# Side-chain replacements in a nanobody against shikimate kinase

The target is a bacterial shikimate kinase: MSLKYKRITLIGMSGVGKTTFGKELAKQESYTFIDTDLLIEKQLHSKIKPYIKKYGEKNFKALEENTILNLPIDEHTIISTGGSVIYSENAMNYLKKESTIVYLKDSLKNIKNRIKDFNKRGLIMGNHDSLESLYNERRKYYENYADITINYPDFFSISKILHTITSHLS

The starting nanobody (VHH), numbered sequentially along its chain, is: EVQLVESGGGLVQPGGSLTLSCAASGSTFLIYWMAWYRQAPGKKRELVAGIGFLGSATYADSVKGRFTISRDNAKNSVYLQMNSLRAEDTAVYYCAVIESGYDLDVHWGQGTLVTVSS

Structure prediction before any mutation:
Amino acid sequence: MSLKYKRITLIGMSGVGKTTFGKELAKQESYTFIDTDLLIEKQLHSKIKPYIKKYGEKNFKALEENTILNLPIDEHTIISTGGSVIYSENAMNYLKKESTIVYLKDSLKNIKNRIKDFNKRGLIMGNHDSLESLYNERRKYYENYADITINYPDFFSISKILHTITSHLS
Amino acid sequence: EVQLVESGGGLVQPGGSLTLSCAASGSTFLIYWMAWYRQAPGKKRELVAGIGFLGSATYADSVKGRFTISRDNAKNSVYLQMNSLRAEDTAVYYCAVIESGYDLDVHWGQGTLVTVSS
Repeated sequence: MSLKYKRITLIGMSGVGKTTFGKELAKQESYTFIDTDLLIEKQLHSKIKPYIKKYGEKNFKALEENTILNLPIDEHTIISTGGSVIYSENAMNYLKKESTIVYLKDSLKNIKNRIKDFNKRGLIMGNHDSLESLYNERRKYYENYADITINYPDFFSISKILHTITSHLS
Repeated sequence: EVQLVESGGGLVQPGGSLTLSCAASGSTFLIYWMAWYRQAPGKKRELVAGIGFLGSATYADSVKGRFTISRDNAKNSVYLQMNSLRAEDTAVYYCAVIESGYDLDVHWGQGTLVTVSS
């Protein structure tokens, strides 16, 4: 085992690769991996986007909070969260108590280049009219909750980003 | 392989009560979520009630106040107490669990029929 932290929670904007890099890191280090959005979808027997369309963002945020508060977070676990989890103080306090919060931070420019259709990703916009507005608001929350902030290099290499994450957490 | 054994379904009059039970066996991992789903004829399967490992419950709006879910982690068992039953509660009720693991494997019971009819 080479990672410094036994319980890790990944936060950050949709499109930074929390699930992709979190799952690969868990595989490398023999950690359990939990994607909270996937868990919610399995609980609902439905995708998140249709749920939000039918029941609204407020109901989704309540479901997300309840799901997270019920996670038993064991040693050697990596958790990937939805981009809007930072709006639930109760969920974030539980995650912060039970794990090391790692903010995966990429530039707005790089996120724009990777995300061409936000509708496919189930991105929760709230009252924001643009990705820039959402990014700037959420960055403040992510930085406030994070124990560790990992700034992505100004590269497009997936292997370089994974190496950067691994190095910060070793 | 996780196996789910459901019981407690049957025919009941409106206003009556039933208790559904489900026991999970064969799991080598934690069971994060235990739940009851239902499927009425011509409708999609929907969550009725679910309960997380630490005991916090979620209910569909249509059953809130009438149904109570509980779990016994030592027995890997989940229970649904259904009170004040209505005709629209008629459905096949399925027990389901979500195991820990990379892909959060979901296991389903075979279903138990609840019929609410006079």

Every structure and binding outcome here is a prediction from modelling, not a measurement.

## 1. G52D

G52D, within the binder's CDR2, is predicted to disfavor binding to the target. Gly52 only grazes target Asn70, and with aspartate in its place the variant has no reliable docked arrangement. Glycine has no side chain, so the replacement probably adds bulk where there is little room for it. The starting design remains the running best.

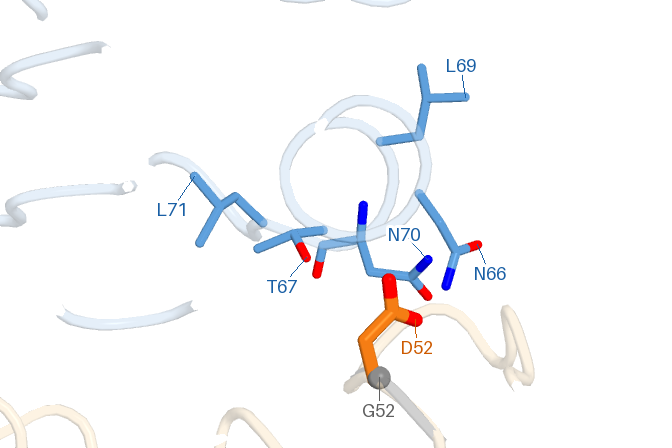
G52D overlaid on the earlier pose, with the old residue in gray, the new side chain in orange, and target Asn66, Thr67, Leu69, Asn70 and Leu71 in blue. Here and below, any dashes link polar atoms that lie close in one sampled model; the discussion ignores those that don't recur across predictions.

## 2. G55E

G55E appears, in the model, to impair binding. Gly55 in CDR2 hydrogen-bonds through its backbone to target Asn70, whereas the glutamate variant cannot be placed with confidence. Glutamate has the same backbone groups, but glycine can adopt conformations that other residues find costly, and the loop may need one of these to present the bond. Gly55 is kept.

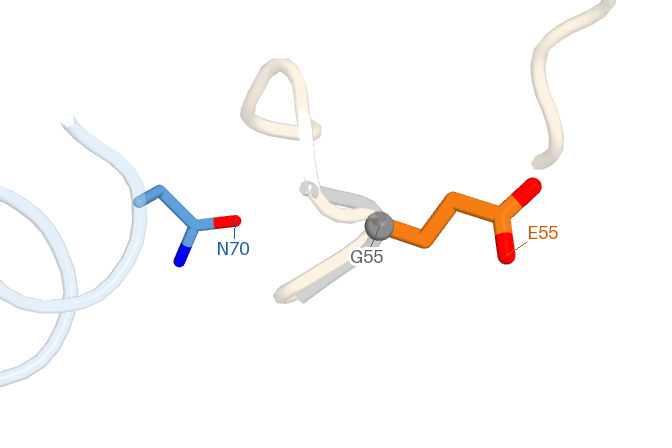
G55E superimposed on the earlier pose, beside target Asn70.

## 3. L54F

Here L54F is examined, and predicted binding is diminished by it. Leu54 in CDR2 rests against target Asn70; with phenylalanine, no dependable complex emerges. Both side chains are nonpolar, so a plausible reading is that the larger, rigid ring fits poorly and offers the neighboring polar groups little in return. The running best is unchanged.

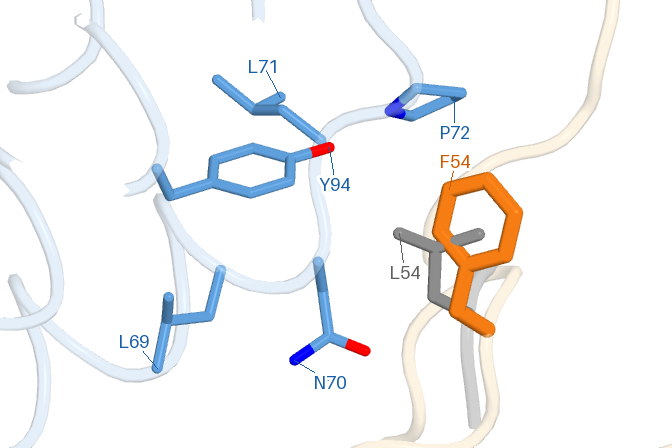
L54F laid onto the earlier pose, with target Leu69, Asn70, Leu71, Pro72 and Tyr94.

## 4. Y32S

If Y32S is applied to the binder, binding is expected to go down. Tyr32 in CDR1 lies against target Ile34 and Pro72, nonpolar surfaces well suited to an aromatic ring. The serine variant has no well-defined binding mode, probably because a short polar side chain cannot cover that patch. Tyrosine stays.

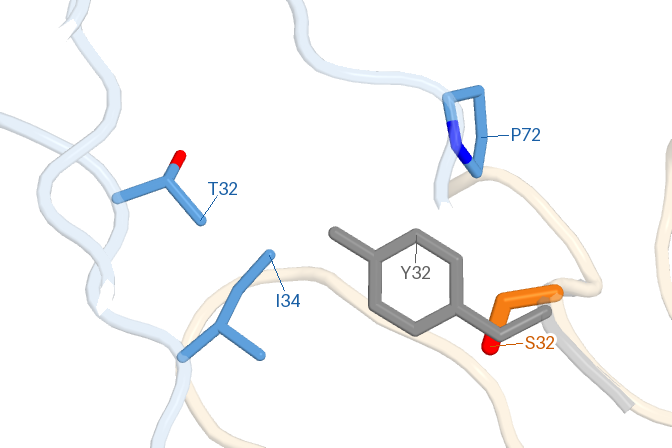
Y32S overlaid on the earlier pose, near target Thr32, Ile34 and Pro72.

## 5. L30N

Given L30N, computed binding to the target drops. Leu30, also in CDR1, meets the ring of target Pro72, and the model becomes unsure of the complex once asparagine takes its place. The two residues are of similar size, which suggests that the loss of nonpolar character is what matters. The replacement is set aside.

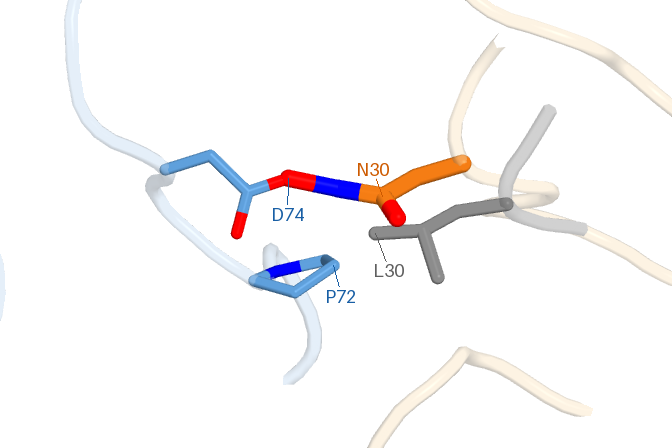
L30N shown with target Pro72 and Asp74.

## 6. L104V

L104V, within the binder's CDR3, disfavors modelled binding. Leu104 nestles against target Leu38, Leu39 and Lys42 on a helix, and its backbone hydrogen-bonds to that lysine. The valine variant finds no convincing placement. Valine is still hydrophobic, but it is shorter and branches closer to the backbone, so it may fail to reach the target leucines. Leu104 is retained.

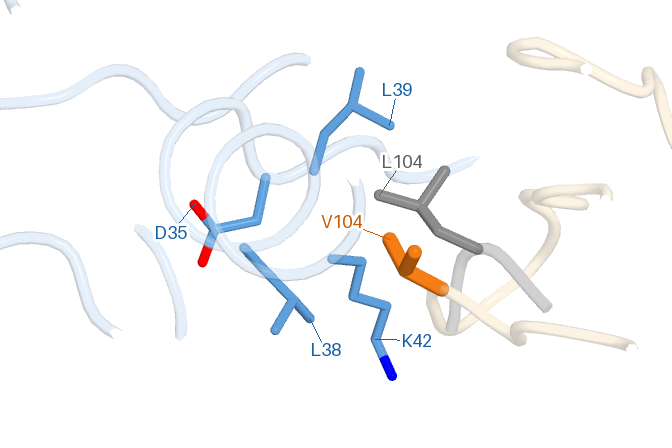
L104V shown with target Asp35, Leu38, Leu39 and Lys42.

## 7. G52N

G52N appears to impair predicted binding. The glancing contact between binder Gly52 and target Asn70 gives way to a complex of uncertain geometry. Asparagine is close to aspartate in size but carries no charge, so the two variants together point to crowding or backbone strain more than to electrostatics. Glycine remains in the running best.

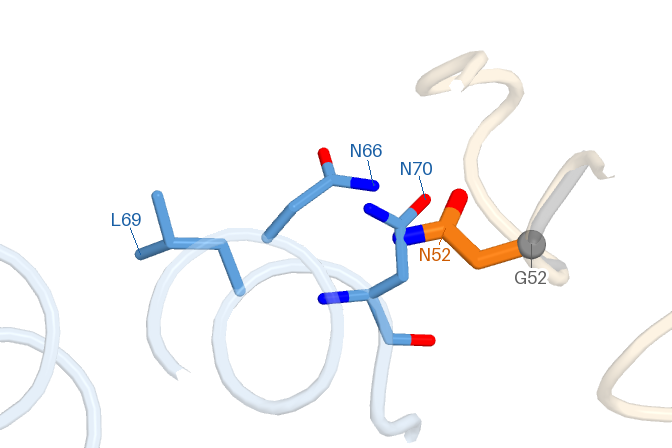
G52N superimposed on the earlier pose, near target Asn66, Leu69 and Asn70.

## 8. D103W

Here D103W is examined, and computed binding is diminished by it. Asp103 in CDR3 forms a salt bridge with target Lys23 and a backbone hydrogen bond to target Lys42. The tryptophan variant does not dock reliably. The replacement both removes a charge and introduces a very large ring, and this variant alone cannot separate those effects. It is not carried forward.

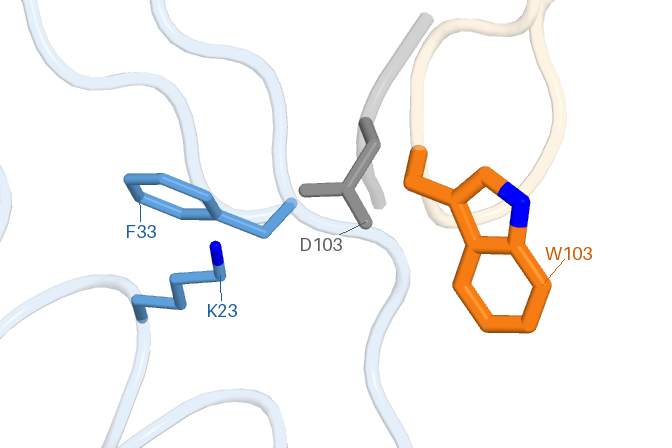
D103W laid onto the earlier pose, beside target Lys23 and Phe33.

## 9. V106E

If V106E is applied, binding is predicted to go down. Val106 in CDR3 leans on target Lys42. Glutamate might seem a natural partner for a lysine, yet the variant yields no trustworthy pose. Lysine has a long hydrocarbon stem beneath its charged tip, and valine may be recognizing that stem, a role for which a carboxylate is poorly suited. Val106 stays.

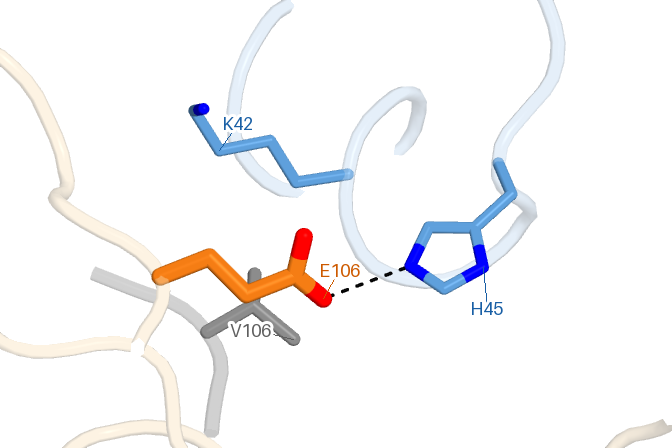
V106E shown with target Lys42 and His45.

## 10. L104W

Given L104W, modelled binding drops. The fit of binder Leu104 against target Leu38, Leu39 and Lys42 is replaced by an unresolved binding mode. Since the smaller valine and the larger tryptophan both fare worse, this site seems to select for shape as well as hydrophobicity. The starting design is still the running best.

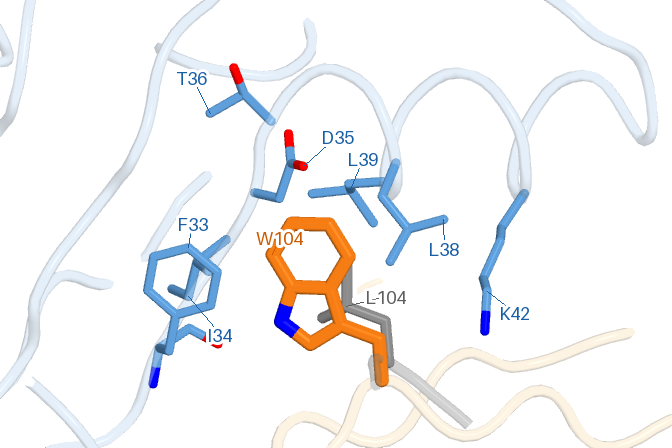
L104W overlaid on the earlier pose, among target residues including Phe33, Asp35, Leu38, Leu39 and Lys42.

## 11. L54H

L54H, within the binder's CDR2, is predicted to favor binding. His54 keeps the contact that leucine makes with target Asn70 and adds a backbone hydrogen bond to the same residue. Its ring is smaller than that of phenylalanine and can donate or accept hydrogen bonds, which may suit this partly polar site at the end of a target helix. The new bond comes from the backbone, so any influence of the side chain on it is indirect. This variant becomes the running best.

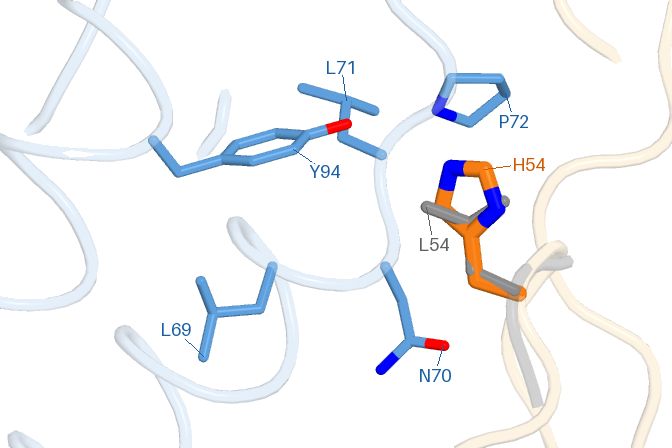
L54H shown with target Leu69, Asn70, Leu71, Pro72 and Tyr94.

## 12. T28K

T28K appears to improve computed binding. Neither threonine nor lysine at this CDR1 position keeps a persistent contact with the target, so the contacts do not explain the gain. Longer-range electrostatics or a change in loop conformation is possible, but unproven. The replacement is kept, making T28K+L54H the running best.

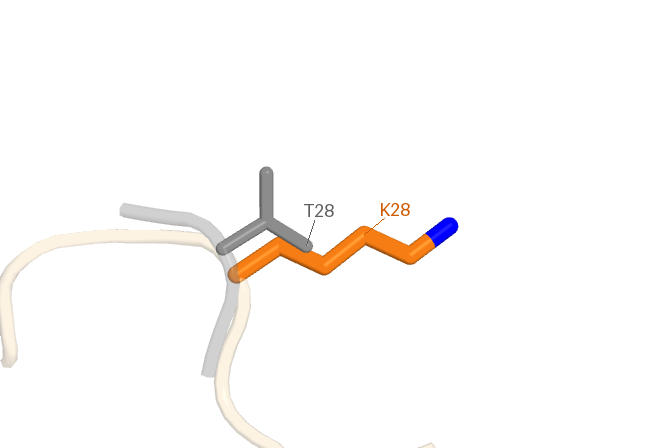
T28K on the binder, with no target residue near enough to be drawn.

## 13. L104D

Here L104D is examined, and predicted binding is greatly diminished by it. Binder Leu104 again sits against target Leu38, Leu39 and Lys42, while the aspartate variant has no credible placement. Pressing a carboxylate against leucines would strip away its water with little compensation, and the nearby lysine apparently cannot offset that cost. Leucine is retained.

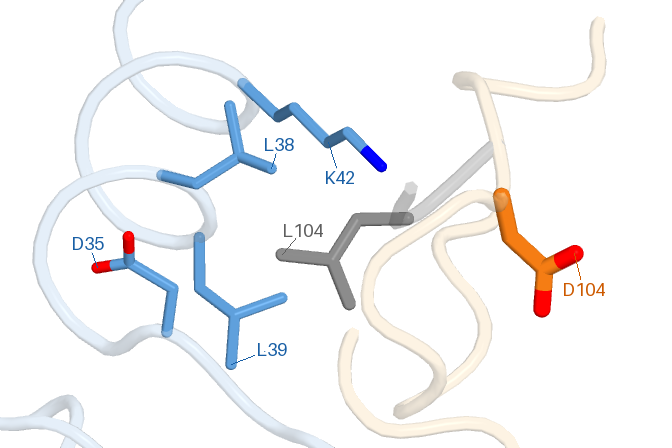
L104D shown with target Asp35, Leu38, Leu39 and Lys42.

## 14. H54V

If H54V is applied to the running best, binding is expected to go down. In this background, binder His54 touches target Asn70, bonds to it through the backbone, and also hydrogen-bonds to the backbone of target Leu71. Valine preserves only the packing against Asn70. Elsewhere, binder Leu104 loses its contact with target Leu38. The missing polar interactions are a likely cause, although the change in CDR3 may contribute. His54 stays.

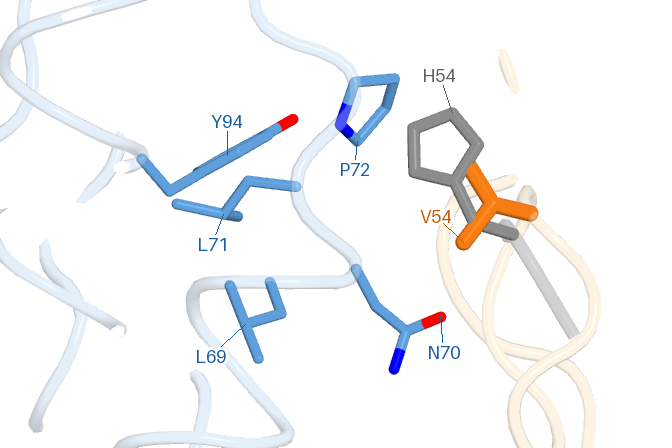
H54V shown with target Leu69, Asn70, Leu71, Pro72 and Tyr94.

## 15. D103Q

Given D103Q, predicted binding stays about level. In the model of the running best, binder Asp103 makes its backbone hydrogen bond to target Lys42 but shows no steady salt bridge. Glutamine loses that bond and only brushes target Lys23. A hydrogen bond from binder Thr58 to target Asn66 also disappears, as does the contact of binder Tyr102 with target Phe33.

These losses have little net effect, which the contacts do not explain. The charge at binder position 103 seems dispensable, making bulk the likelier problem with tryptophan. With no gain from the replacement, Asp103 is kept.

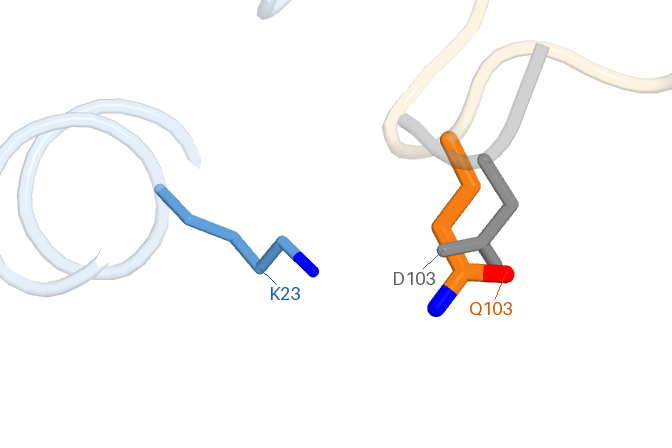
D103Q shown beside target Lys23.

## 16. S56I

S56I, within the binder's CDR2, strongly favors modelled binding. Ser56 hydrogen-bonds to target Asn70 through both its side chain and its backbone. Isoleucine gives up the side-chain bond, keeps the backbone one, and settles against target Asn66, Leu69 and Asn70.

An exposed hydrogen bond often contributes little because water can satisfy the same groups. Covering the helix surface, including the nonpolar Leu69, is plausibly worth much more. T28K+L54H+S56I becomes the running best.

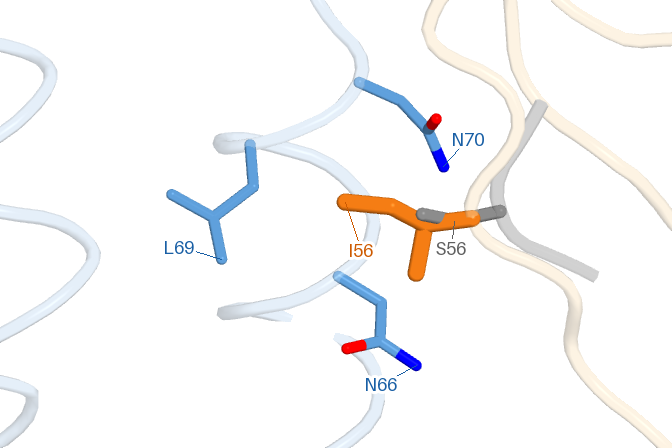
S56I shown with target Asn66, Leu69 and Asn70.

## 17. H54L

H54L, which restores the starting residue, appears to impair predicted binding severely. With Ile56 present in the binder, His54 lies against target Asn70 and Pro72 and hydrogen-bonds to target Tyr94. Leucine retains the packing and the backbone hydrogen bond at Asn70 but loses the Pro72 and Tyr94 contacts.

Because the backbone bond survives, it cannot by itself account for the advantage of histidine. A compact ring able to form its own hydrogen bonds better explains why leucine, valine and phenylalanine all fall short. His54 is retained.

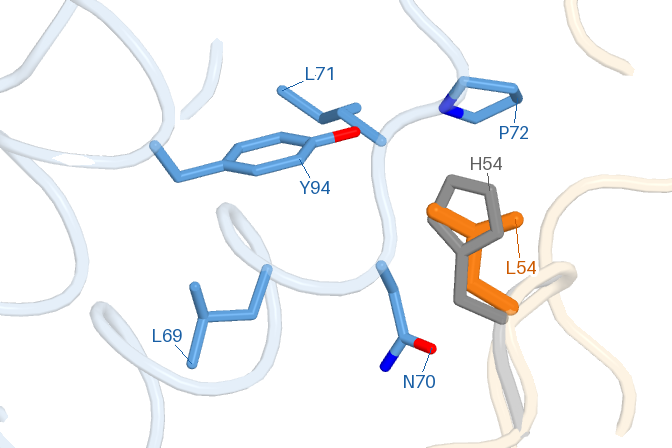
H54L shown with target Leu69, Asn70, Leu71, Pro72 and Tyr94.

## 18. D103G

Here D103G is examined, and computed binding is essentially unaffected by it. In this running best, binder Asp103 shows both the salt bridge to target Lys23 and the backbone hydrogen bond to target Lys42. Glycine keeps only the latter. Together with the glutamine variant, this suggests that the ion pair adds little, perhaps because water competes for both charges. The running best is unchanged.

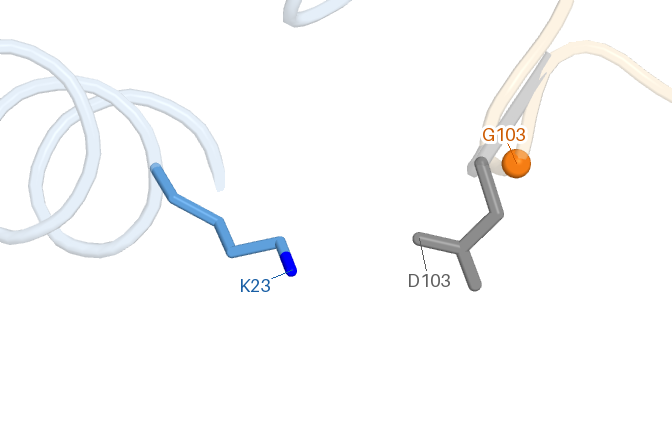
D103G shown beside target Lys23.

## The overall best design and what the target favors

The overall best design is T28K+L54H+S56I, which has a confidently modelled interface and is predicted to bind far better than the start.

Its sequence is: EVQLVESGGGLVQPGGSLTLSCAASGSKFLIYWMAWYRQAPGKKRELVAGIGFHGIATYADSVKGRFTISRDNAKNSVYLQMNSLRAEDTAVYYCAVIESGYDLDVHWGQGTLVTVSS

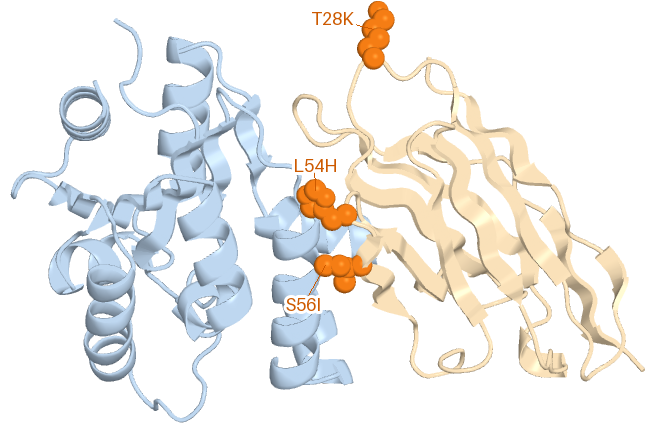
The whole final complex, with the target in pale blue, the binder in pale orange, and the side chains of T28K+L54H+S56I as orange spheres.

Around target Asn70, the predictions favor a CDR2 that hydrogen-bonds through the backbone of binder positions 54, 55 and 56. They prefer histidine at 54, where it can reach target Pro72 and Tyr94, and the hydrophobic isoleucine at 56, against target Asn66 and Leu69. Glycine fares best among the residues tried at binder positions 52 and 55. Nearby, target Ile34 and Pro72 favor aromatic or nonpolar cover, supplied by binder Tyr32 and Leu30. Lysine at binder position 28 is favored for reasons the contacts leave open.

On the helix bearing target Leu38, Leu39 and Lys42, the predictions favor leucine at binder position 104 and valine over glutamate at 106. Binder position 103 is more permissive, accepting aspartate, glutamine or glycine. Binder Trp33, Tyr37, Arg45, Phe53, Ile98 and Trp108 also contact the target, but no variant tests their importance.

The changes to avoid, according to these predictions, are added side chains at binder positions 52 and 55, small polar residues at 30 and 32, purely nonpolar residues at 54, tryptophan at 103, a smaller or larger hydrophobe at 104, and negative charge at 106 or, above all, at 104.